Substitutions in a helical minibinder against the Veg protein

The starting design was a 92-residue minibinder that laid its second and third helices across the strands and adjoining loops of the Veg protein from the Terrabacteria group.

Target sequence: MENEMPPANRVDLIREKLEELQGQRLRVRANMGRSRIVERTGVLVGAHPSLFIVEVEERRGRTARQSYQYVDVLTGTVELYNSDDGEKIFDFVIEE

Starting design: SVKKFRKYVNKAMKEVFDAFEELLKNPSPIRKYNFVKFFMFKQFEIFDFFYDEIIDHDDELEEEELKEAEELFEFFQDFIMPIIYLFDILLQ

Here is the predicted structure of the unmutated complex.
């Protein structure tokens, strides 16, 4: 049963890709549960061992730092798009 | 109100600290995942409260009240971010 969870190397691939993309503007679409979808646009400012940080843009030129988990990208709970061309950065889904 | 926002921010900071302390007592993969999820949700909650209760009503606030709320929001972010960095250092 534990072996049916996403393998650690898939999470590592997500982290490695995001390390390449630091400084890029992303659109982040996050499922917060209870049918609540939150979309934020911001700059990827950090790729840490278990999480990444986006400096999200707000009105009046303000920003806020929001944390996301790589495993949520793997499961599709968080979807990442390149803000400039709108292309989805990762295209995989876990059946569970 | 700004006083309501301050209480909400203080409560959220305490909840994040308490959750981190609890995690340190018995870190396991599921507890680590749940902590980061909780941390992420608290960031969203304060973000949404600030916009729904303060920014959407900013024409109803004195300039000084709005400035105080903005400073509280920045303080919250500066206060909790080291916790997640410590998580990465101590717990991976």

The structures and binding effects described here are plausible, but all were computed and none was measured.

Helix 2 supplied most of the interface. Binder Tyr33 and Lys37 met target Asp72 at one end, while binder Met40, Gln43 and Phe44 gathered around the target strand from Gln66 to Tyr68. Farther along, binder Asp48, Asp56 and Asp58 paired with target arginines. Helix 3 ran alongside, from binder Glu70 beside target Arg62 to binder Asp88 against target Pro49. Each design was compared with the template, meaning the best sequence up to that point.

Tyr51 to Phe, when placed in the starting design, shifted predicted binding favorably. The tyrosine on helix 2 had rested against target Glu58 and Arg59, and the phenylalanine kept only Glu58, while binder Phe87 gained a contact with target Ser50. The hydroxyl appeared dispensable, though the contacts did not show why removing it helped. This design became the template.

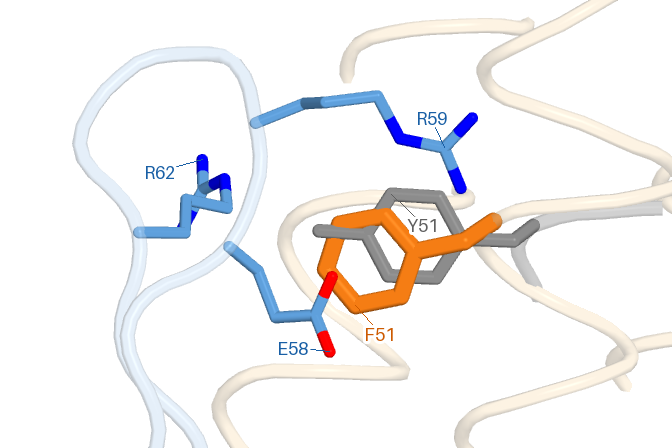
Tyr51 to Phe beside target Glu58, Arg59 and Arg62, with the old side chain gray, the new one orange and target residues blue. Here and below, any dashes link polar atoms that lie close in one sampled model; the text goes by what most predictions agree on, which may be fewer bonds.

The design combining Val36 to Leu and Phe44 to Gln was judged a worse binder in the prediction and was set aside. Phe44 had nestled among target Met32, Val38, Arg40, Gln66 and Tyr68. The binder now sat differently, with Gln44 hydrogen bonding to target Ser67 and Gln69, and position 36 leaving target Gln69 to graze Val71 and Thr75. Loss of the ring was a plausible cause, but the substitutions were not separated.

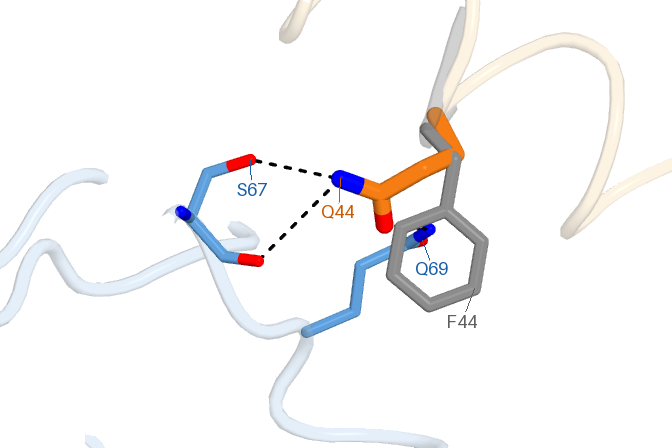
Phe44 to Gln with target Ser67 and Gln69, the old binder superimposed on the new pose.

Asp58 to Glu basically pushed predicted binding neither up nor down, and the template stayed. The longer acid kept the salt bridge to target Arg60 and added one to Arg62. Elsewhere, binder Gln43 lost its hydrogen bond to target Gln66 and binder Ile84 left target His48, which may have offset the gain.

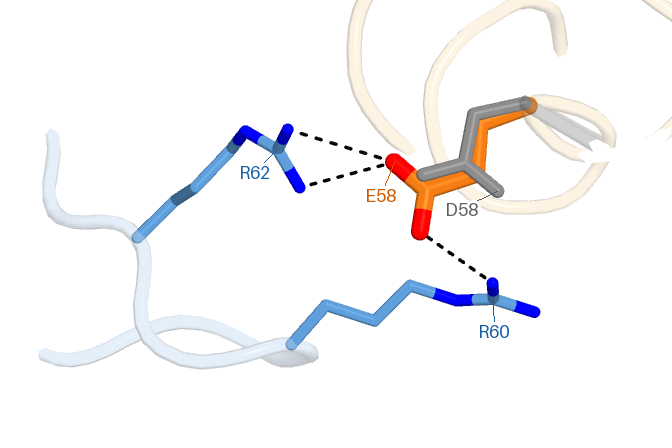
Asp58 to Glu with target Arg60 and Arg62, the old binder superimposed on the new pose.

All told, the design with Lys37 to Tyr and Phe39 to Tyr was expected to bind far more weakly. Lys37 had formed a salt bridge with target Asp72, and Phe39 had only brushed target Ser67. Tyrosine cannot replace that positive charge, but the binder could not be placed reliably, and neither substitution could be singled out.

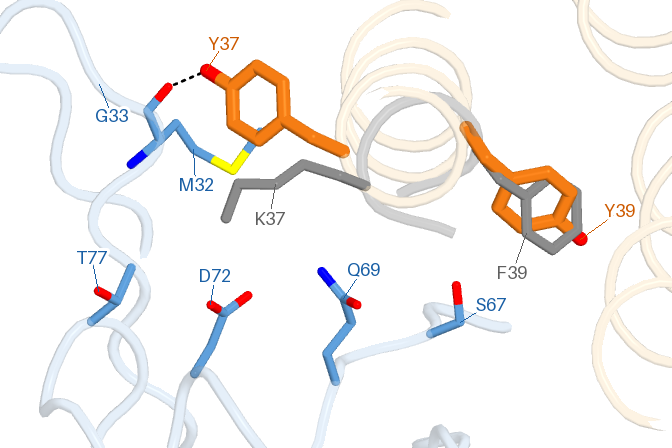
Lys37 to Tyr and Phe39 to Tyr, with target Met32, Ser67, Gln69 and Asp72.

Met40 to Arg with Asp88 to Pro gave a large loss of predicted affinity. Met40 had lain against target Ser67 and Tyr68, with a backbone hydrogen bond to Gln66, and Asp88 had touched target Pro49. No dependable complex emerged. A charge in a closely packed site and a proline in a helix could each have been disruptive.

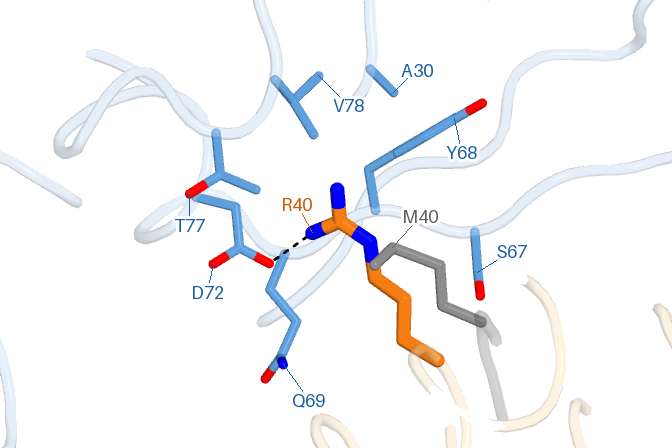
Met40 to Arg, with target Ser67, Tyr68, Gln69 and Asp72.

For Asp88 to Gln alone, predicted affinity was far lower than the template's, and the binder found no convincing position. The substitution lengthened a helix 3 side chain and removed its charge. The aspartate's modest contact with target Pro49 did not explain so large an effect.

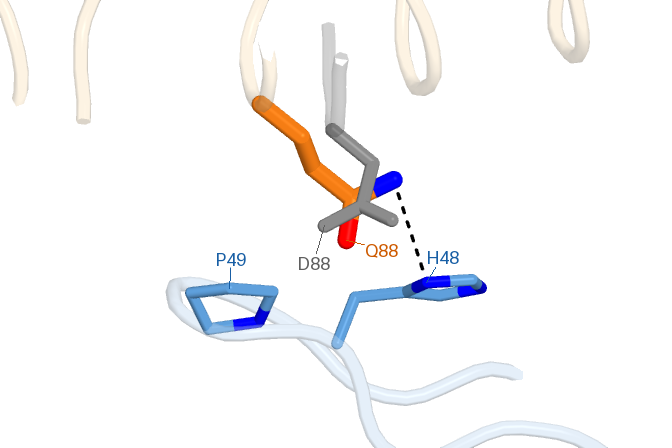
Asp88 to Gln beside target His48 and Pro49.

Phe44 to His, placed in the template, shifted modelled binding unfavorably. Histidine still met target Met32, Gln66 and Tyr68 and hydrogen bonded to Gln66, but no longer reached Val38 or Arg40. The binder moved, its Met40 and Gln43 losing their hydrogen bonds to target Gln66. This patch seemed to prefer the larger, less polar ring.

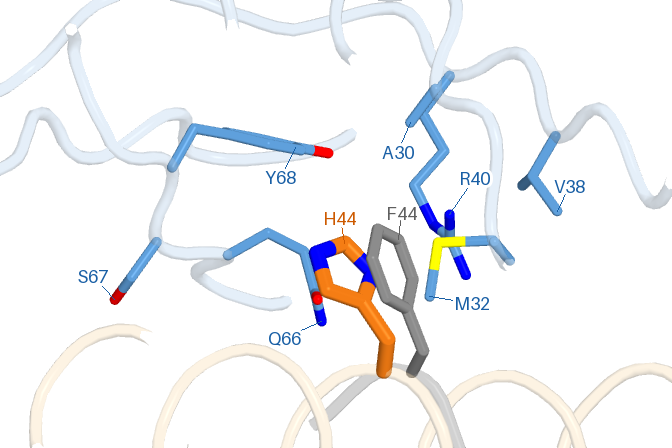
Phe44 to His among target Met32, Val38, Arg40, Gln66 and Tyr68.

The design carrying Gln43 to Asn and Asp88 to Tyr was weighed against the template, and its computed binding was far worse, with no trustworthy placement. Gln43 had hydrogen bonded to target Gln66 and to both the side chain and backbone of Ser67. Asparagine, one carbon shorter, may not have spanned that gap, although the bulky ring introduced near target Pro49 could also have contributed.

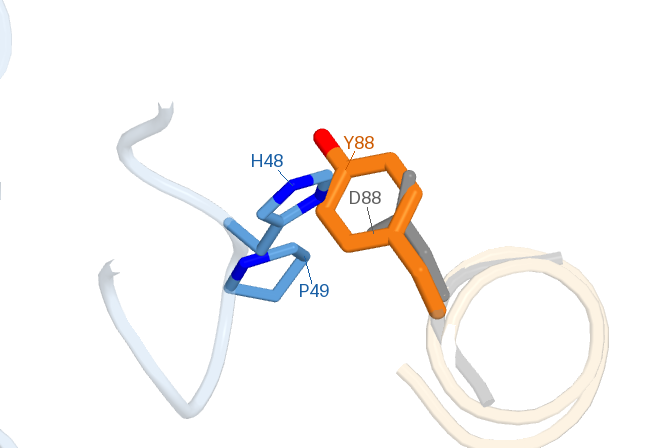
Asp88 to Tyr beside target His48 and Pro49, the variant superimposed on the earlier design's pose.

Phe51 to Gln with Asp88 to Met pushed predicted binding sharply downward. The pair removed the ring resting on target Glu58 and the acid next to target Pro49. The resulting complex was too uncertain for new contacts to be read, and the loss could not be divided between the two.

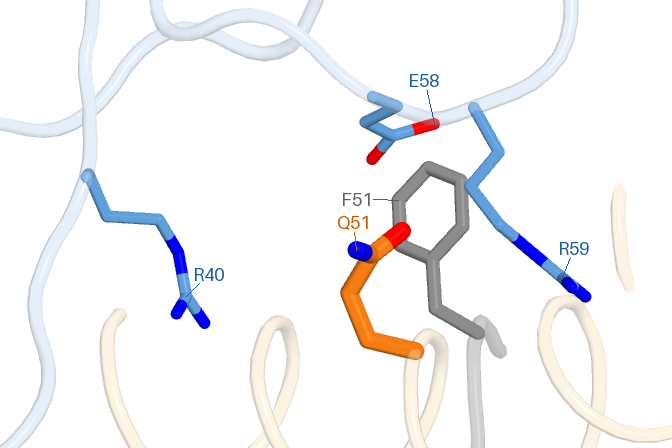
Phe51 to Gln beside target Arg40, Glu58 and Arg59.

Overall, the design with Phe47 to Trp and Ile55 to Lys was predicted to bind more weakly. Position 47 exchanged target Ala64, Arg65 and Gln66 for Arg40. Ile55 had leaned on target Arg60, whereas the lysine found no lasting partner, and the salt bridge from binder Glu70 to target Arg62 also went. Extra bulk or a positive charge near arginines could have been responsible.

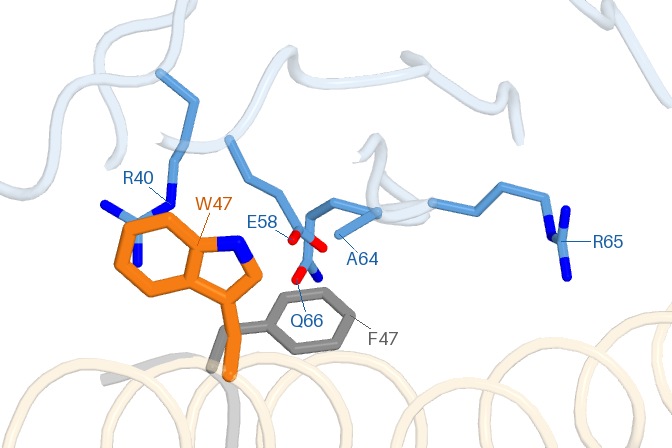
Phe47 to Trp with target Arg40, Ala64, Arg65 and Gln66.

Tyr33 to Ser brought a loss of predicted affinity. The tyrosine on helix 2 had covered target Gln69 and Val71 and made a backbone hydrogen bond to Gln69. Serine scarcely reached Gln69, and binder Gln43 lost its bond to target Gln66. The small side chain probably left this end of the interface underfilled.

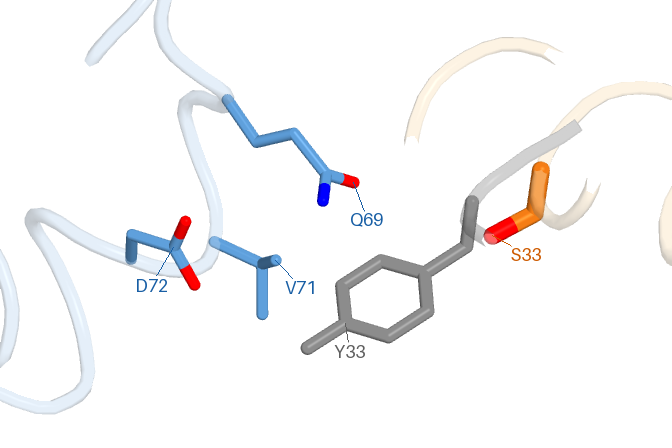
Tyr33 to Ser beside target Gln69, Val71 and Asp72.

With Leu66 to Val and Gln77 to Glu, both on helix 3, computed affinity was lower than the template's. Position 66 had no persistent target contact in either form, and position 77 kept its hydrogen bond to the backbone of target Arg65. The losses lay elsewhere, between binder Met40, Ile84 and Phe87 and target Gln66, His48 and Ser50, respectively. Valine suits helices less well than leucine, but the local contacts gave no explanation.

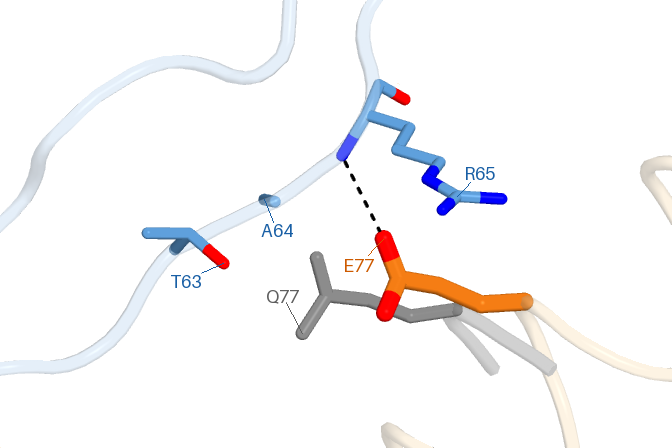
Gln77 to Glu beside target Thr63, Ala64 and Arg65.

Asp88 to Tyr, placed in the template by itself, shifted predicted binding unfavorably. The ring lay on target Ser50 and Leu51 instead of Pro49. Along helix 3, binder Tyr85 and Ile89 gained contacts while Ile84 and Phe87 lost some, and binder Met40 gave up its backbone hydrogen bond to target Gln66. The new packing apparently did not make up for the aspartate.

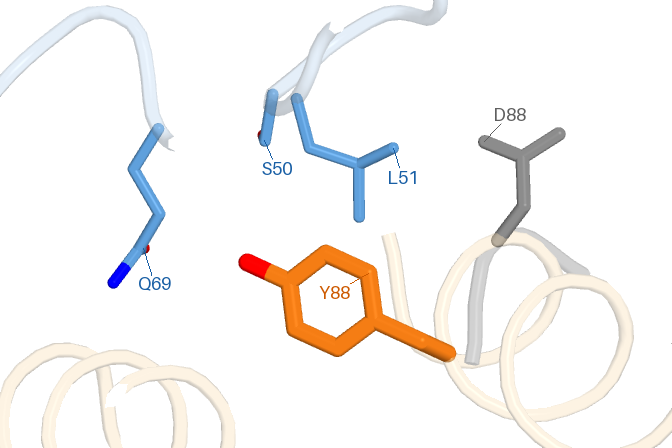
Asp88 to Tyr with target Ser50, Leu51 and Gln69, the old binder superimposed on the new pose.

The Tyr33 to Glu design was compared with the template, and its modelled binding was judged worse. Like serine, glutamate only grazed target Gln69 and lost Val71, and the bond from binder Gln43 to target Gln66 went again. The two results suggested that the ring mattered, and an acid may also have been unwelcome near target Asp72.

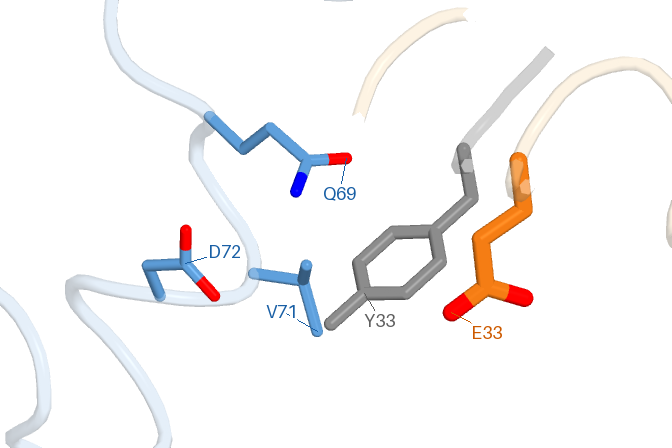
Tyr33 to Glu beside target Gln69, Val71 and Asp72.

Phe39 to Met pushed predicted binding strongly upward, and this design became the template. The phenylalanine had just brushed target Ser67, and methionine made similarly light contact with Leu51 and Ser67. Nearby, binder Met40 gained target Gln69 and binder Gln43 added a hydrogen bond to the backbone of target Arg65. A flexible side chain may have let helix 2 settle better, though its own contacts did not account for the size of the gain.

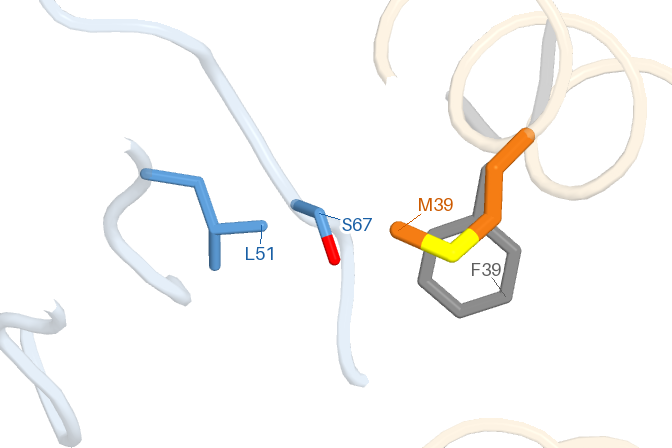
Phe39 to Met beside target Leu51 and Ser67.

All told, Asp58 to Glu in this template was expected to bind no differently, and it was not kept. Glutamate again bridged to target Arg62 as well as Arg60, while binder Ile55 lost its backbone hydrogen bond to Arg60. Either acid seemed adequate here.

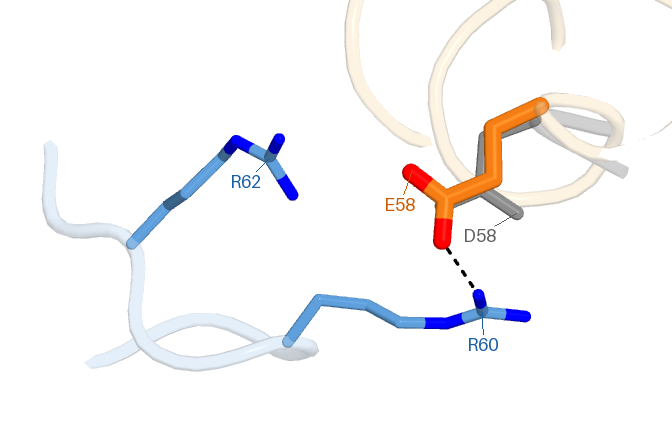
Asp58 to Glu beside target Arg60 and Arg62.

Gln77 to Glu alone left predicted affinity about level, and the template stayed. The glutamate preserved the packing against target Arg65 and the hydrogen bond to its backbone, and added a salt bridge to it. The cost of drawing charged groups away from water may have cancelled that benefit.

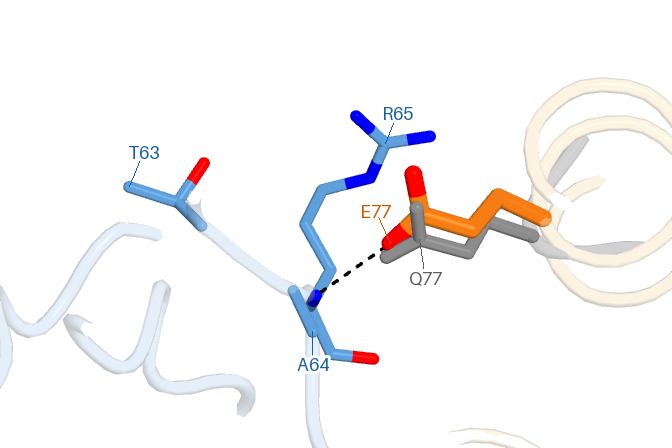
Gln77 to Glu with target Thr63, Ala64 and Arg65.

For Val36 to Leu with Phe47 to Ser, predicted affinity was higher, and both were carried into the template. Leucine touched the same target residues as valine, Leu51 and Gln69. Serine gave up the ring's packing on target Ala64, Arg65 and Gln66, merely skimming Ala64, and binder Met40 traded target Ser67 and Gln69 for Met32. Better filling at 36 or less crowding at 47 could have helped, but neither was tested alone.

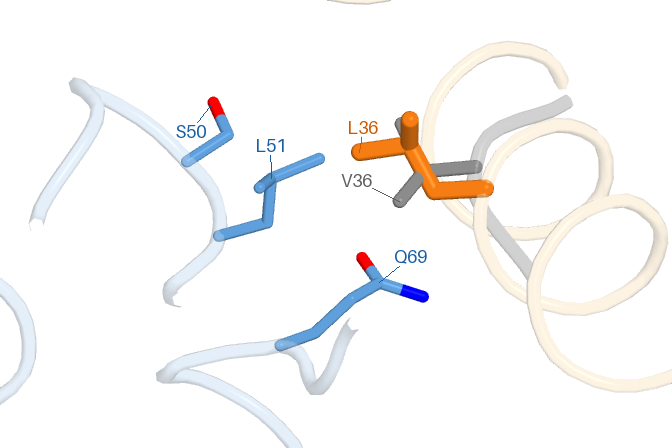
Val36 to Leu beside target Ser50, Leu51 and Gln69.

Ser47 to Ala and Asp52 to Leu, placed together in that template, shifted predicted binding very unfavorably. Alanine skimmed target Ala64 much as serine had, but leucine replaced a salt bridge to target Arg59 with a glancing contact. Binder Tyr33 and Met40 also lost contacts farther along the helix. The missing charge was the likelier cause, though it was not isolated.

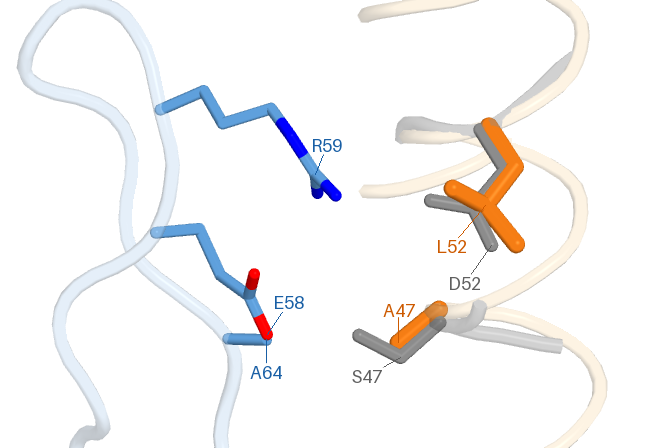
Asp52 to Leu and Ser47 to Ala, with target Glu58, Arg59 and Ala64.

The best design of the series carried Val36 to Leu, Phe39 to Met, Phe47 to Ser and Tyr51 to Phe. Its predicted binding was far better than that of the starting design, and its interface was modelled with confidence.

Final design: SVKKFRKYVNKAMKEVFDAFEELLKNPSPIRKYNFLKFMMFKQFEISDFFFDEIIDHDDELEEEELKEAEELFEFFQDFIMPIIYLFDILLQ

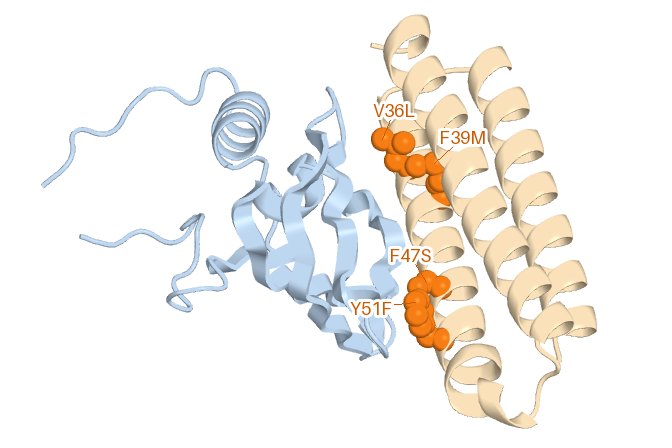
The whole final complex, with the target pale blue, the binder pale orange and the side chains that differ from the start as orange spheres.

Against this target, the predictions favored a helix 2 with large, mostly nonpolar side chains: Tyr33 over target Gln69 and Val71, and Met40, Phe41 and Phe44 around target Met32. They preferred methionine to phenylalanine at binder position 39, phenylalanine to tyrosine at 51, and Leu36 together with a small Ser47. The best design also kept binder Gln43 hydrogen bonded to target Ser67 and binder Lys37 paired with target Asp72.

The target's arginines were met by acids at binder positions 48, 52, 56, 58, 70, 74 and 78, though extra salt bridges from 58 or 77 brought no predicted gain. On helix 3, binder Met81 and Ile84 covered target Ile53 and Leu51, and aspartate was favored at 88, beside target His48 and Pro49, over every replacement tried. The predictions argued against replacing that aspartate or putting smaller, more polar residues at 33 and 44. Less certainly, because the substitutions came in pairs, they also argued against removing the charges at 37 and 52, shortening Gln43, or adding positive charge at 40 or 55.